A tyrosine sits in a loop beside a largely helical site on Prp, a ribosomal processing cysteine protease from Clostridium and the target of this 66-residue minibinder. All structures and binding effects here are inferred by computation, not observed.

Target: MTNVLFKKKGGNIISFTANGHTGFGEEGQDILCSAVSAMSYTILNGIIEVLKIDLVQNIDFFIHDESGYLSINLESRSEEDIEKSQVLLRTLLVGFDSMKNYEDYIKVSIEEV

Starting binder: NEPKNENGLTKEEIREIVEFAVKEAKGRIEDMRRKYYHRSPKAREDFLEVAAIIRRFIGNLRALAQ

Co-folded model of the target and the binder:
């Protein structure tokens, strides 16, 4: 099962974490894991490449493919950068919420901090 | 001088974000198609279901530009 967690503060998403493999298919053969990665990397790359927010790996985002882990943490970023990112991060949340047919494999949670 | 929205972005900047993200997501669908579509009837069905999910995600991105 993949646990997807969005943390919110003051109406803004400040953190996204996808943790674990879905268990839908075998490792390297799991198309549902591929979908999770596709949405997550698309949004991460959009923040960096288009919004020009200089996220630094192992400070602002973390990727550990072996455990199926990807996170984005904007807590150290300016309020301006956090606000600009909301367009993409809210879309990512809606994308994961639309996967309710796969609730045995993906759990989506929102935590207010 | 386009006005900025509540997130500090102009309408044109939102369109640029959406265009980039749509292009990225479509490329990833095509990569998955190459890997899964011809492996078996089950892999094809799984790919079609997952591709539909990603296409809905793309539609949500496009809606932001409108």
């Amino acid at each position: 099962m993949t646990n997807v967690l969005f943390k919110k503060k003051g109406g803004n998403i400040i953190s996204f974490t996808a943790n674990g493999h879905t268990g839908f298919g075998e490792e390297g053969q799991d198309i549902l894991c591929s979908a999770v990665s596709a949405m997550s990397y698309t949004i991460l790359n959009g923040i960096i490449e288009v919004l020009k927010i200089d996220l630094v790996q192992n400070i602002d985002f973390f990727i550990h493919d072996e455990s199926g882990y990807l996170s984005i943490n904007l807590e150290s970023r300016s309020e301006e950068d956090i606000e600009k990112s909301q367009v993409l991060l809210r879309t990512l949340l809606v994308g994961f919420d639309s996967m309710k047919n796969y609730e045995d494999y993906i759990k989506v949670s929102i935590e207010e901090v | 001088n386009e006005p900025k929205n509540e997130n500090g972005l102009t309408k044109e900047e939102i369109r640029e974000i959406v265009e980039f993200a749509v292009k990225e997501a479509k490329g990833r669908i095509e990569d998955m198609r190459r890997k899964y579509y011809h492996r078996s009837p089950k892999a094809r069905e799984d790919f079609l279901e997952v591709a539909a999910i990603i296409r809905r995600f793309i539609g949500n991105l496009r809606a932001l530009a409108q």

Each round makes swaps in the binder and is judged against the best design so far.

Problem 1. Does Leu9→Trp/Ile17→Thr leave binding unchanged?

Solution. No, predicted binding goes down. Originally, loop residue Leu9 touches target Leu51, Lys84 and Val87, while Ile17, in helix 1, meets target Val50, Leu51 and Leu88. The variant cannot be placed reliably; added bulk or polarity may disturb this greasy patch.

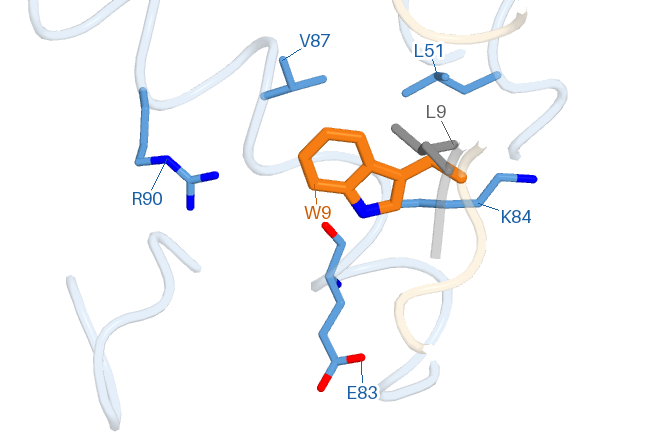
Leu9→Trp near target Leu51, Lys84 and Val87, with the old side chain gray, the new one orange and target residues blue. Each close-up shows one of several predicted models, with close polar atoms joined by dashes; the discussion ignores those that don't recur across predictions.

Problem 2. Does Leu9→Glu/Arg28→Leu reduce the binder's hold?

Solution. Yes, the modelled hold is reduced, with no dependable pose. Glutamate brings charge to a largely nonpolar patch, and leucine replaces a helix 1 arginine lying against target Ala38 and Tyr41. Either could be responsible.

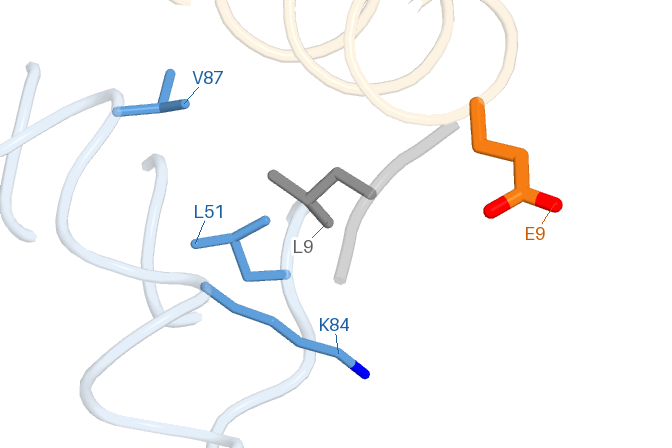
Leu9→Glu, overlaid on the earlier design's pose, near target Leu51, Lys84 and Val87.

Problem 3. Would Arg28→Leu alone strengthen the grip?

Solution. No, it weakens the predicted grip. The pose is again uncertain, but leucine may lack arginine's reach across target Ala38 and Tyr41.

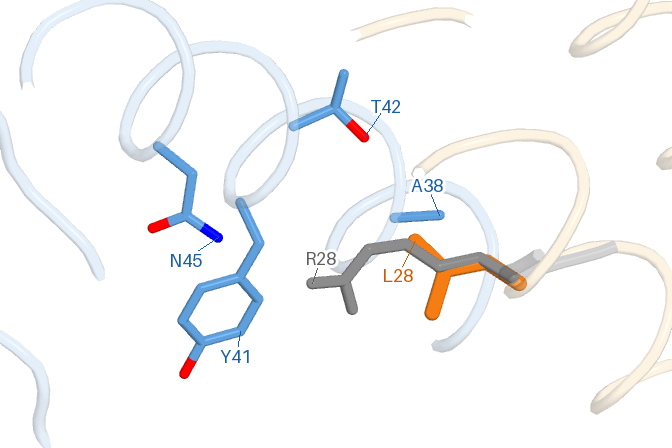
Arg28→Leu near target Ala38 and Tyr41.

Problem 4. Does the Ala21→Gln variant bind less or more avidly?

Solution. About equally avidly, by prediction. In helix 1, alanine only grazes target Thr42; glutamine hydrogen-bonds to that residue's backbone and rests against it and target Leu88. The added contacts bring no clear benefit.

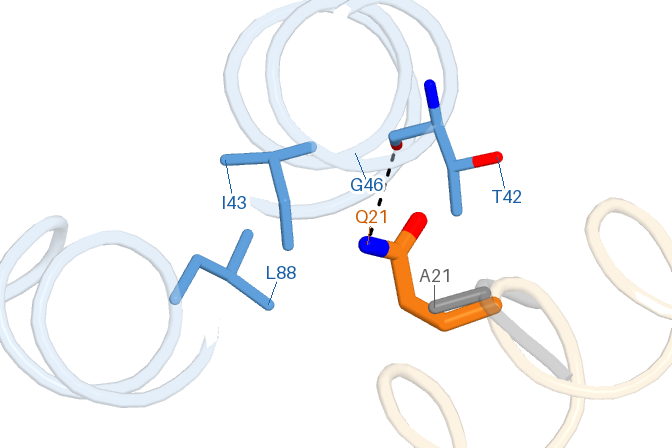
Ala21→Gln near target Thr42 and Leu88.

Problem 5. Does Arg28→Phe/Lys35→Arg bring a gain of affinity?

Solution. No, computed affinity is about unchanged. Phe28 keeps contact with target Ala38 but not Tyr41. Further along helix 1, Arg35 trades lysine's hydrogen bond to the target Gly28 backbone for a glancing touch on target Ser34.

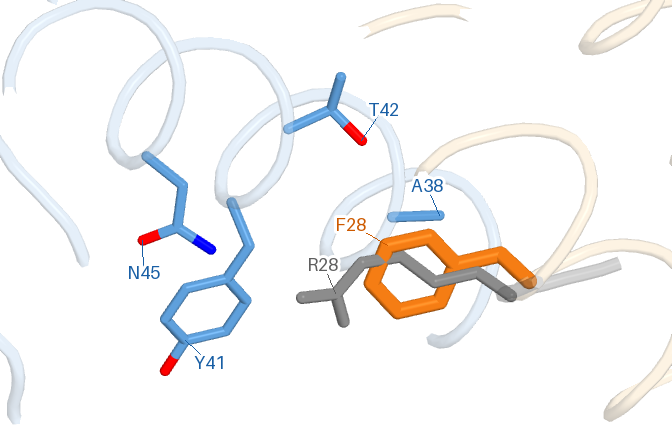
Arg28→Phe near target Ala38 and Tyr41.

Problem 6. Does Leu9→Phe/Phe57→His leave binding intact?

Solution. No, it severely impairs predicted binding, leaving no trustworthy pose. Phe57, in helix 2, sits against target Met39, Ile43 and Thr91. Polar histidine probably suits that surface poorly, though the bulkier loop residue may also contribute.

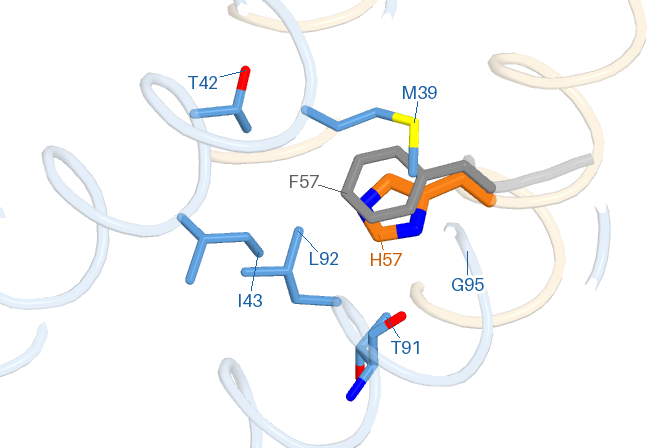
Phe57→His near target Met39, Ile43 and Thr91.

Problem 7. Does Arg56→Ser leave binding unchanged?

Solution. Yes, essentially unchanged in the model. This helix 2 arginine only brushes target Ser98, and serine makes no lasting contact, so little seems at stake. The starting binder remains the best design so far.

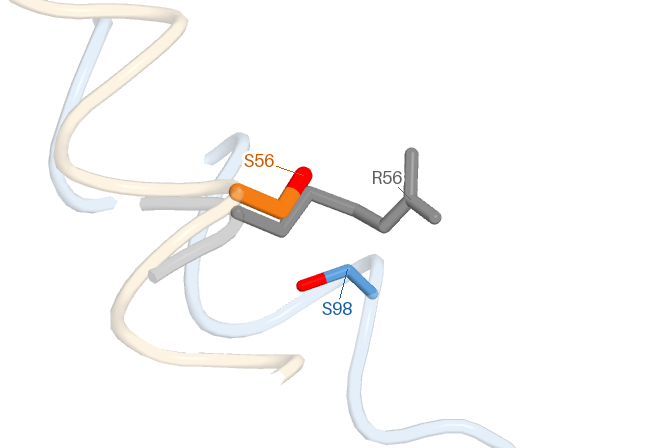
Arg56→Ser near target Ser98.

Problem 8. Does Glu6→Arg loosen the binder's hold?

Solution. No, the predicted hold becomes much firmer, and the swap is kept. Loop residue Glu6 skims target Glu83 and Arg90, whereas arginine has no stable partner, suggesting an indirect effect. Binder Glu13 gains a salt bridge to target Lys84, and binder Phe57 and Leu61 reach target Leu92 and Leu88, respectively. Binder Asn7 loses its hydrogen bonds to the target backbone.

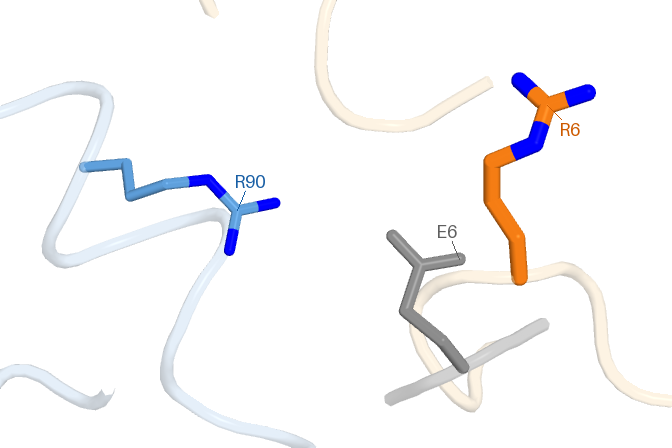
Glu6→Arg near target Arg90.

Problem 9. Would Phe47→Tyr strengthen the grip?

Solution. No, modelled binding stays roughly where it was. Either ring on helix 2 rests against target Ile31, and the hydroxyl finds no new target partner.

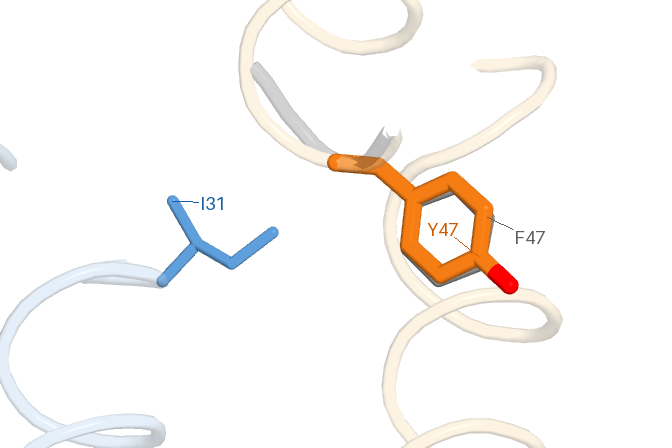
Phe47→Tyr near target Ile31.

Problem 10. Does the Ile53→Val variant bind less or more avidly?

Solution. Far less avidly, by prediction. Isoleucine, in helix 2, spans target Met99 and the loop tyrosine, Tyr102; valine, one carbon smaller, reaches only Met99. Contacts shift elsewhere too, and binder Glu13 loses its salt bridge. The extra nonpolar reach appears to matter.

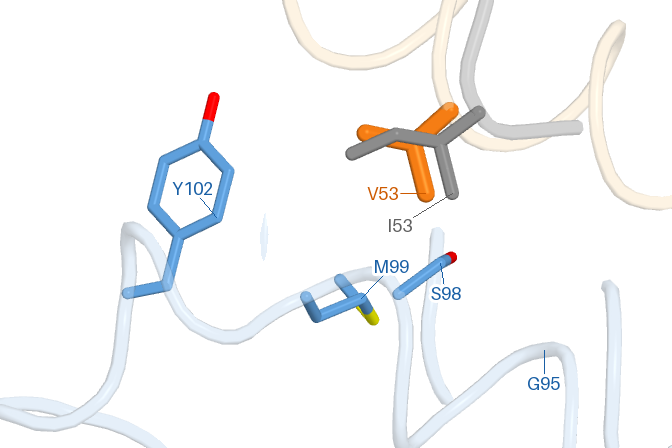
Ile53→Val near target Met99 and Tyr102.

Problem 11. Does Glu13→Asp/Arg28→Phe bring a gain of affinity?

Solution. No, it greatly reduces computed affinity. Asp13, in helix 1, loses the salt bridge to target Lys84, while Phe28 touches target Tyr41 as well as arginine's current partner, Ala38. Phenylalanine is tolerated in round 5, so the shorter acid is the likelier cause, though it is not tested alone.

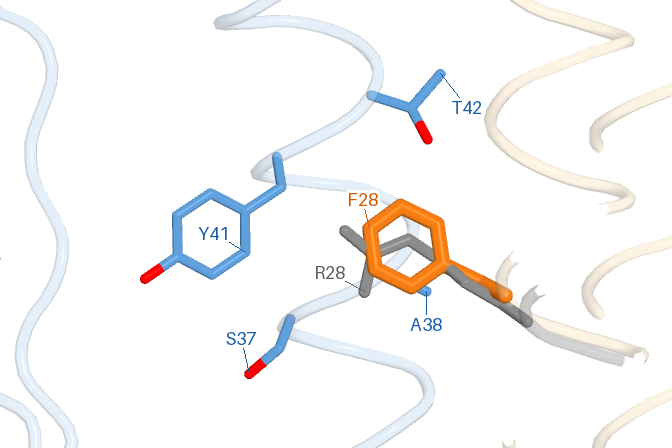
Arg28→Phe near target Ser37, Ala38 and Tyr41.

Problem 12. Does Arg28→Val/Ala65→Phe leave binding intact?

Solution. No, it impairs predicted binding. Position 28 moves from target Ala38 to Ser34, and Phe65, in helix 2, loses alanine's faint contact with target Val87. Binder Asn7 and Glu13 also release target Arg90 and Lys84. Neither swap can be blamed alone.

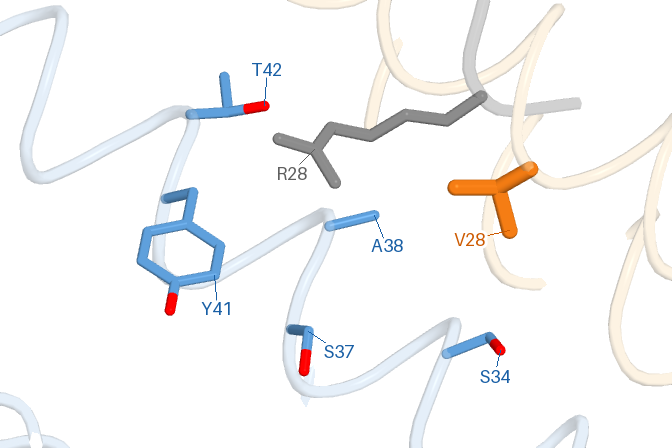
Arg28→Val near target Ser34 and Ala38.

Problem 13. Does Glu16→Leu/Lys42→Arg leave binding unchanged?

Solution. No, predicted binding goes up, and both swaps carry forward. Position 16, in helix 1, just grazes target Val50 before and after, while binder position 42, in helix 2, makes no consistent target contact. The contacts do not explain the gain.

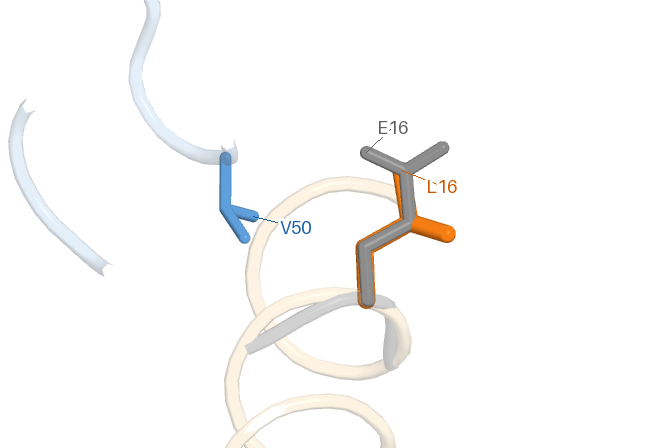
Glu16→Leu near target Val50.

Problem 14. Does Glu12→Ser/Ala21→Thr reduce the binder's hold?

Solution. No, the modelled hold becomes firmer, and both helix 1 swaps are kept. Neither residue at position 12 engages the target, but the larger Thr21 settles against target Thr42, which alanine scarcely reaches. Binder Asn7 regains hydrogen bonds to the backbone of target Glu83 and Lys84. Binder Glu13 loses its salt bridge, so that bridge seems dispensable here.

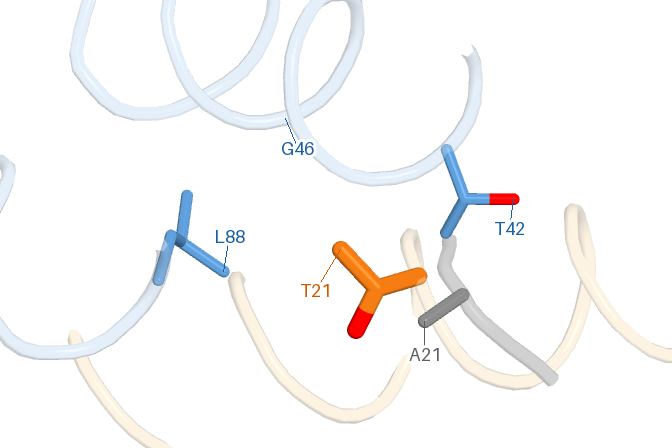
Ala21→Thr near target Thr42, Gly46 and Leu88.

Problem 15. Would Ala25→Lys/Leu64→Phe strengthen the grip?

Solution. No, it sharply weakens the predicted grip. Lys25, in helix 1, loses alanine's light touch on target Thr42. In helix 2, Leu64 skims target Val87 and Thr91, whereas phenylalanine presses on Thr91 and Val94. Binder Asn7 and Leu9 lose contacts, so added bulk at either site may shift the fit.

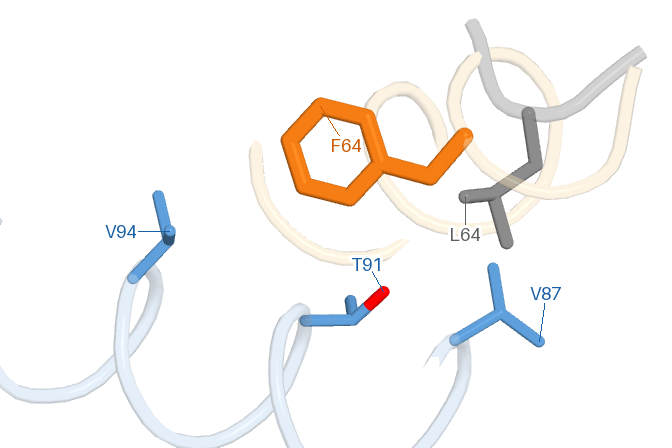
Leu64→Phe near target Val87, Thr91 and Val94.

Problem 16. Does the Arg28→Ile variant bind less or more avidly?

Solution. Much less avidly, in the model. Isoleucine keeps target Ala38 but loses Tyr41, and binder Glu24 and Glu49 lose packing against target Thr42 and Tyr102. A short, branched chain apparently cannot stand in for arginine.

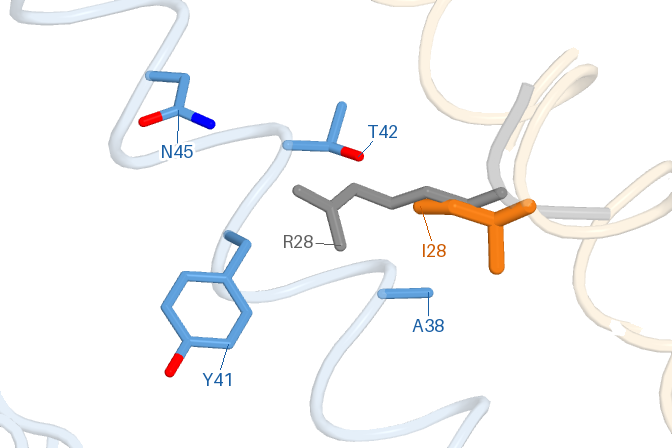
Arg28→Ile near target Ala38, Tyr41 and Thr42.

Problem 17. Does Glu24→Asp/Ile54→Ala bring a gain of affinity?

Solution. No, expected affinity is about the same. Asp24, in helix 1, still lies against target Thr42 and hydrogen-bonds to it instead of target Asn45. Ala54, in helix 2, gives up isoleucine's contact with target Ala35. The effects may be small or may cancel.

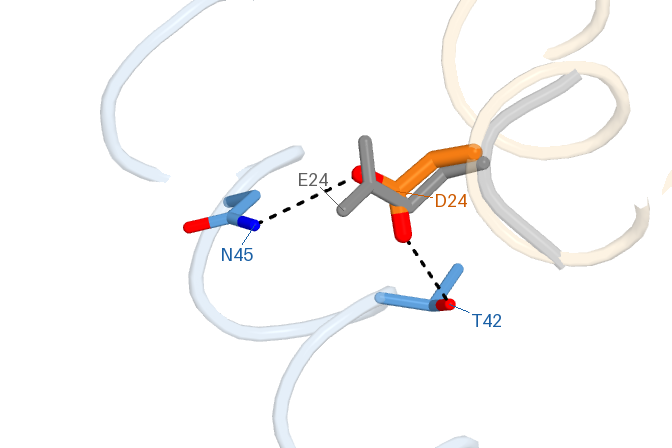
Glu24→Asp near target Thr42 and Asn45.

Problem 18. Does Thr21→Ala/Ile29→Leu leave binding intact?

Solution. Yes, predicted binding is essentially untouched. Alanine retreats to a faint contact with target Thr42, and position 29, also in helix 1, has no regular target partner either way. This cautions against crediting threonine alone for round 14.

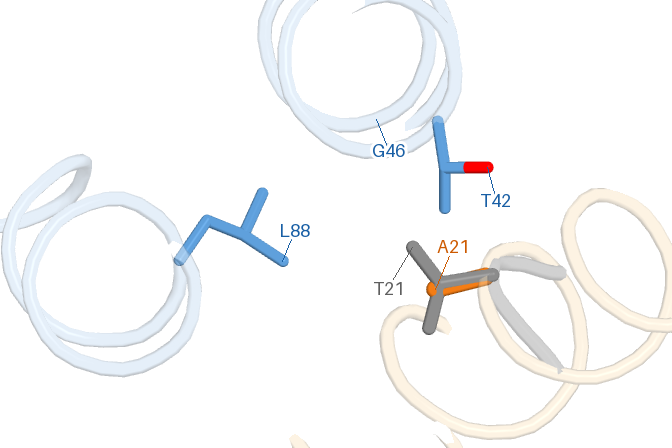
Thr21→Ala near target Thr42, Gly46 and Leu88.

The best design overall comes from round 14. It carries Glu6→Arg/Glu12→Ser/Glu16→Leu/Ala21→Thr/Lys42→Arg and is predicted to bind far better than the start, with a confidently modelled interface.

Final binder: NEPKNRNGLTKSEIRLIVEFTVKEAKGRIEDMRRKYYHRSPRAREDFLEVAAIIRRFIGNLRALAQ

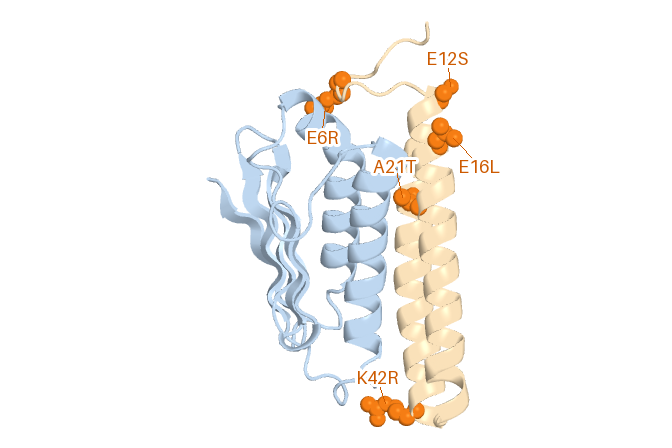
The final complex, with the target pale blue, the binder pale orange and side chains that differ from the start as orange spheres.

Against this target, the predictions favor well-fitted nonpolar side chains. The clearest case is binder Ile53, spanning target Met99 and Tyr102, where even valine is costly. Paired swaps also support keeping binder Leu9 and Ile17 around target Leu51, and binder Phe57 against target Met39 and Ile43. Binder Phe20 and Tyr36 make broad aromatic contacts but remain untested.

At binder position 28, the predictions favor arginine's long reach across target Ala38 and Tyr41. They disfavor leucine, isoleucine and possibly valine, while phenylalanine gives mixed results. Shortening binder Glu13, or enlarging Ala25 and Leu64 together, also looks risky, whereas positions 21, 47 and 56 tolerate the alternatives tried.

At the margins, the predictions favor arginine over glutamate at binder position 6, along with the pairs Leu16/Arg42 and Ser12/Thr21. Every improving round removes a glutamate with little or no target contact, which suggests avoiding surplus negative charge there.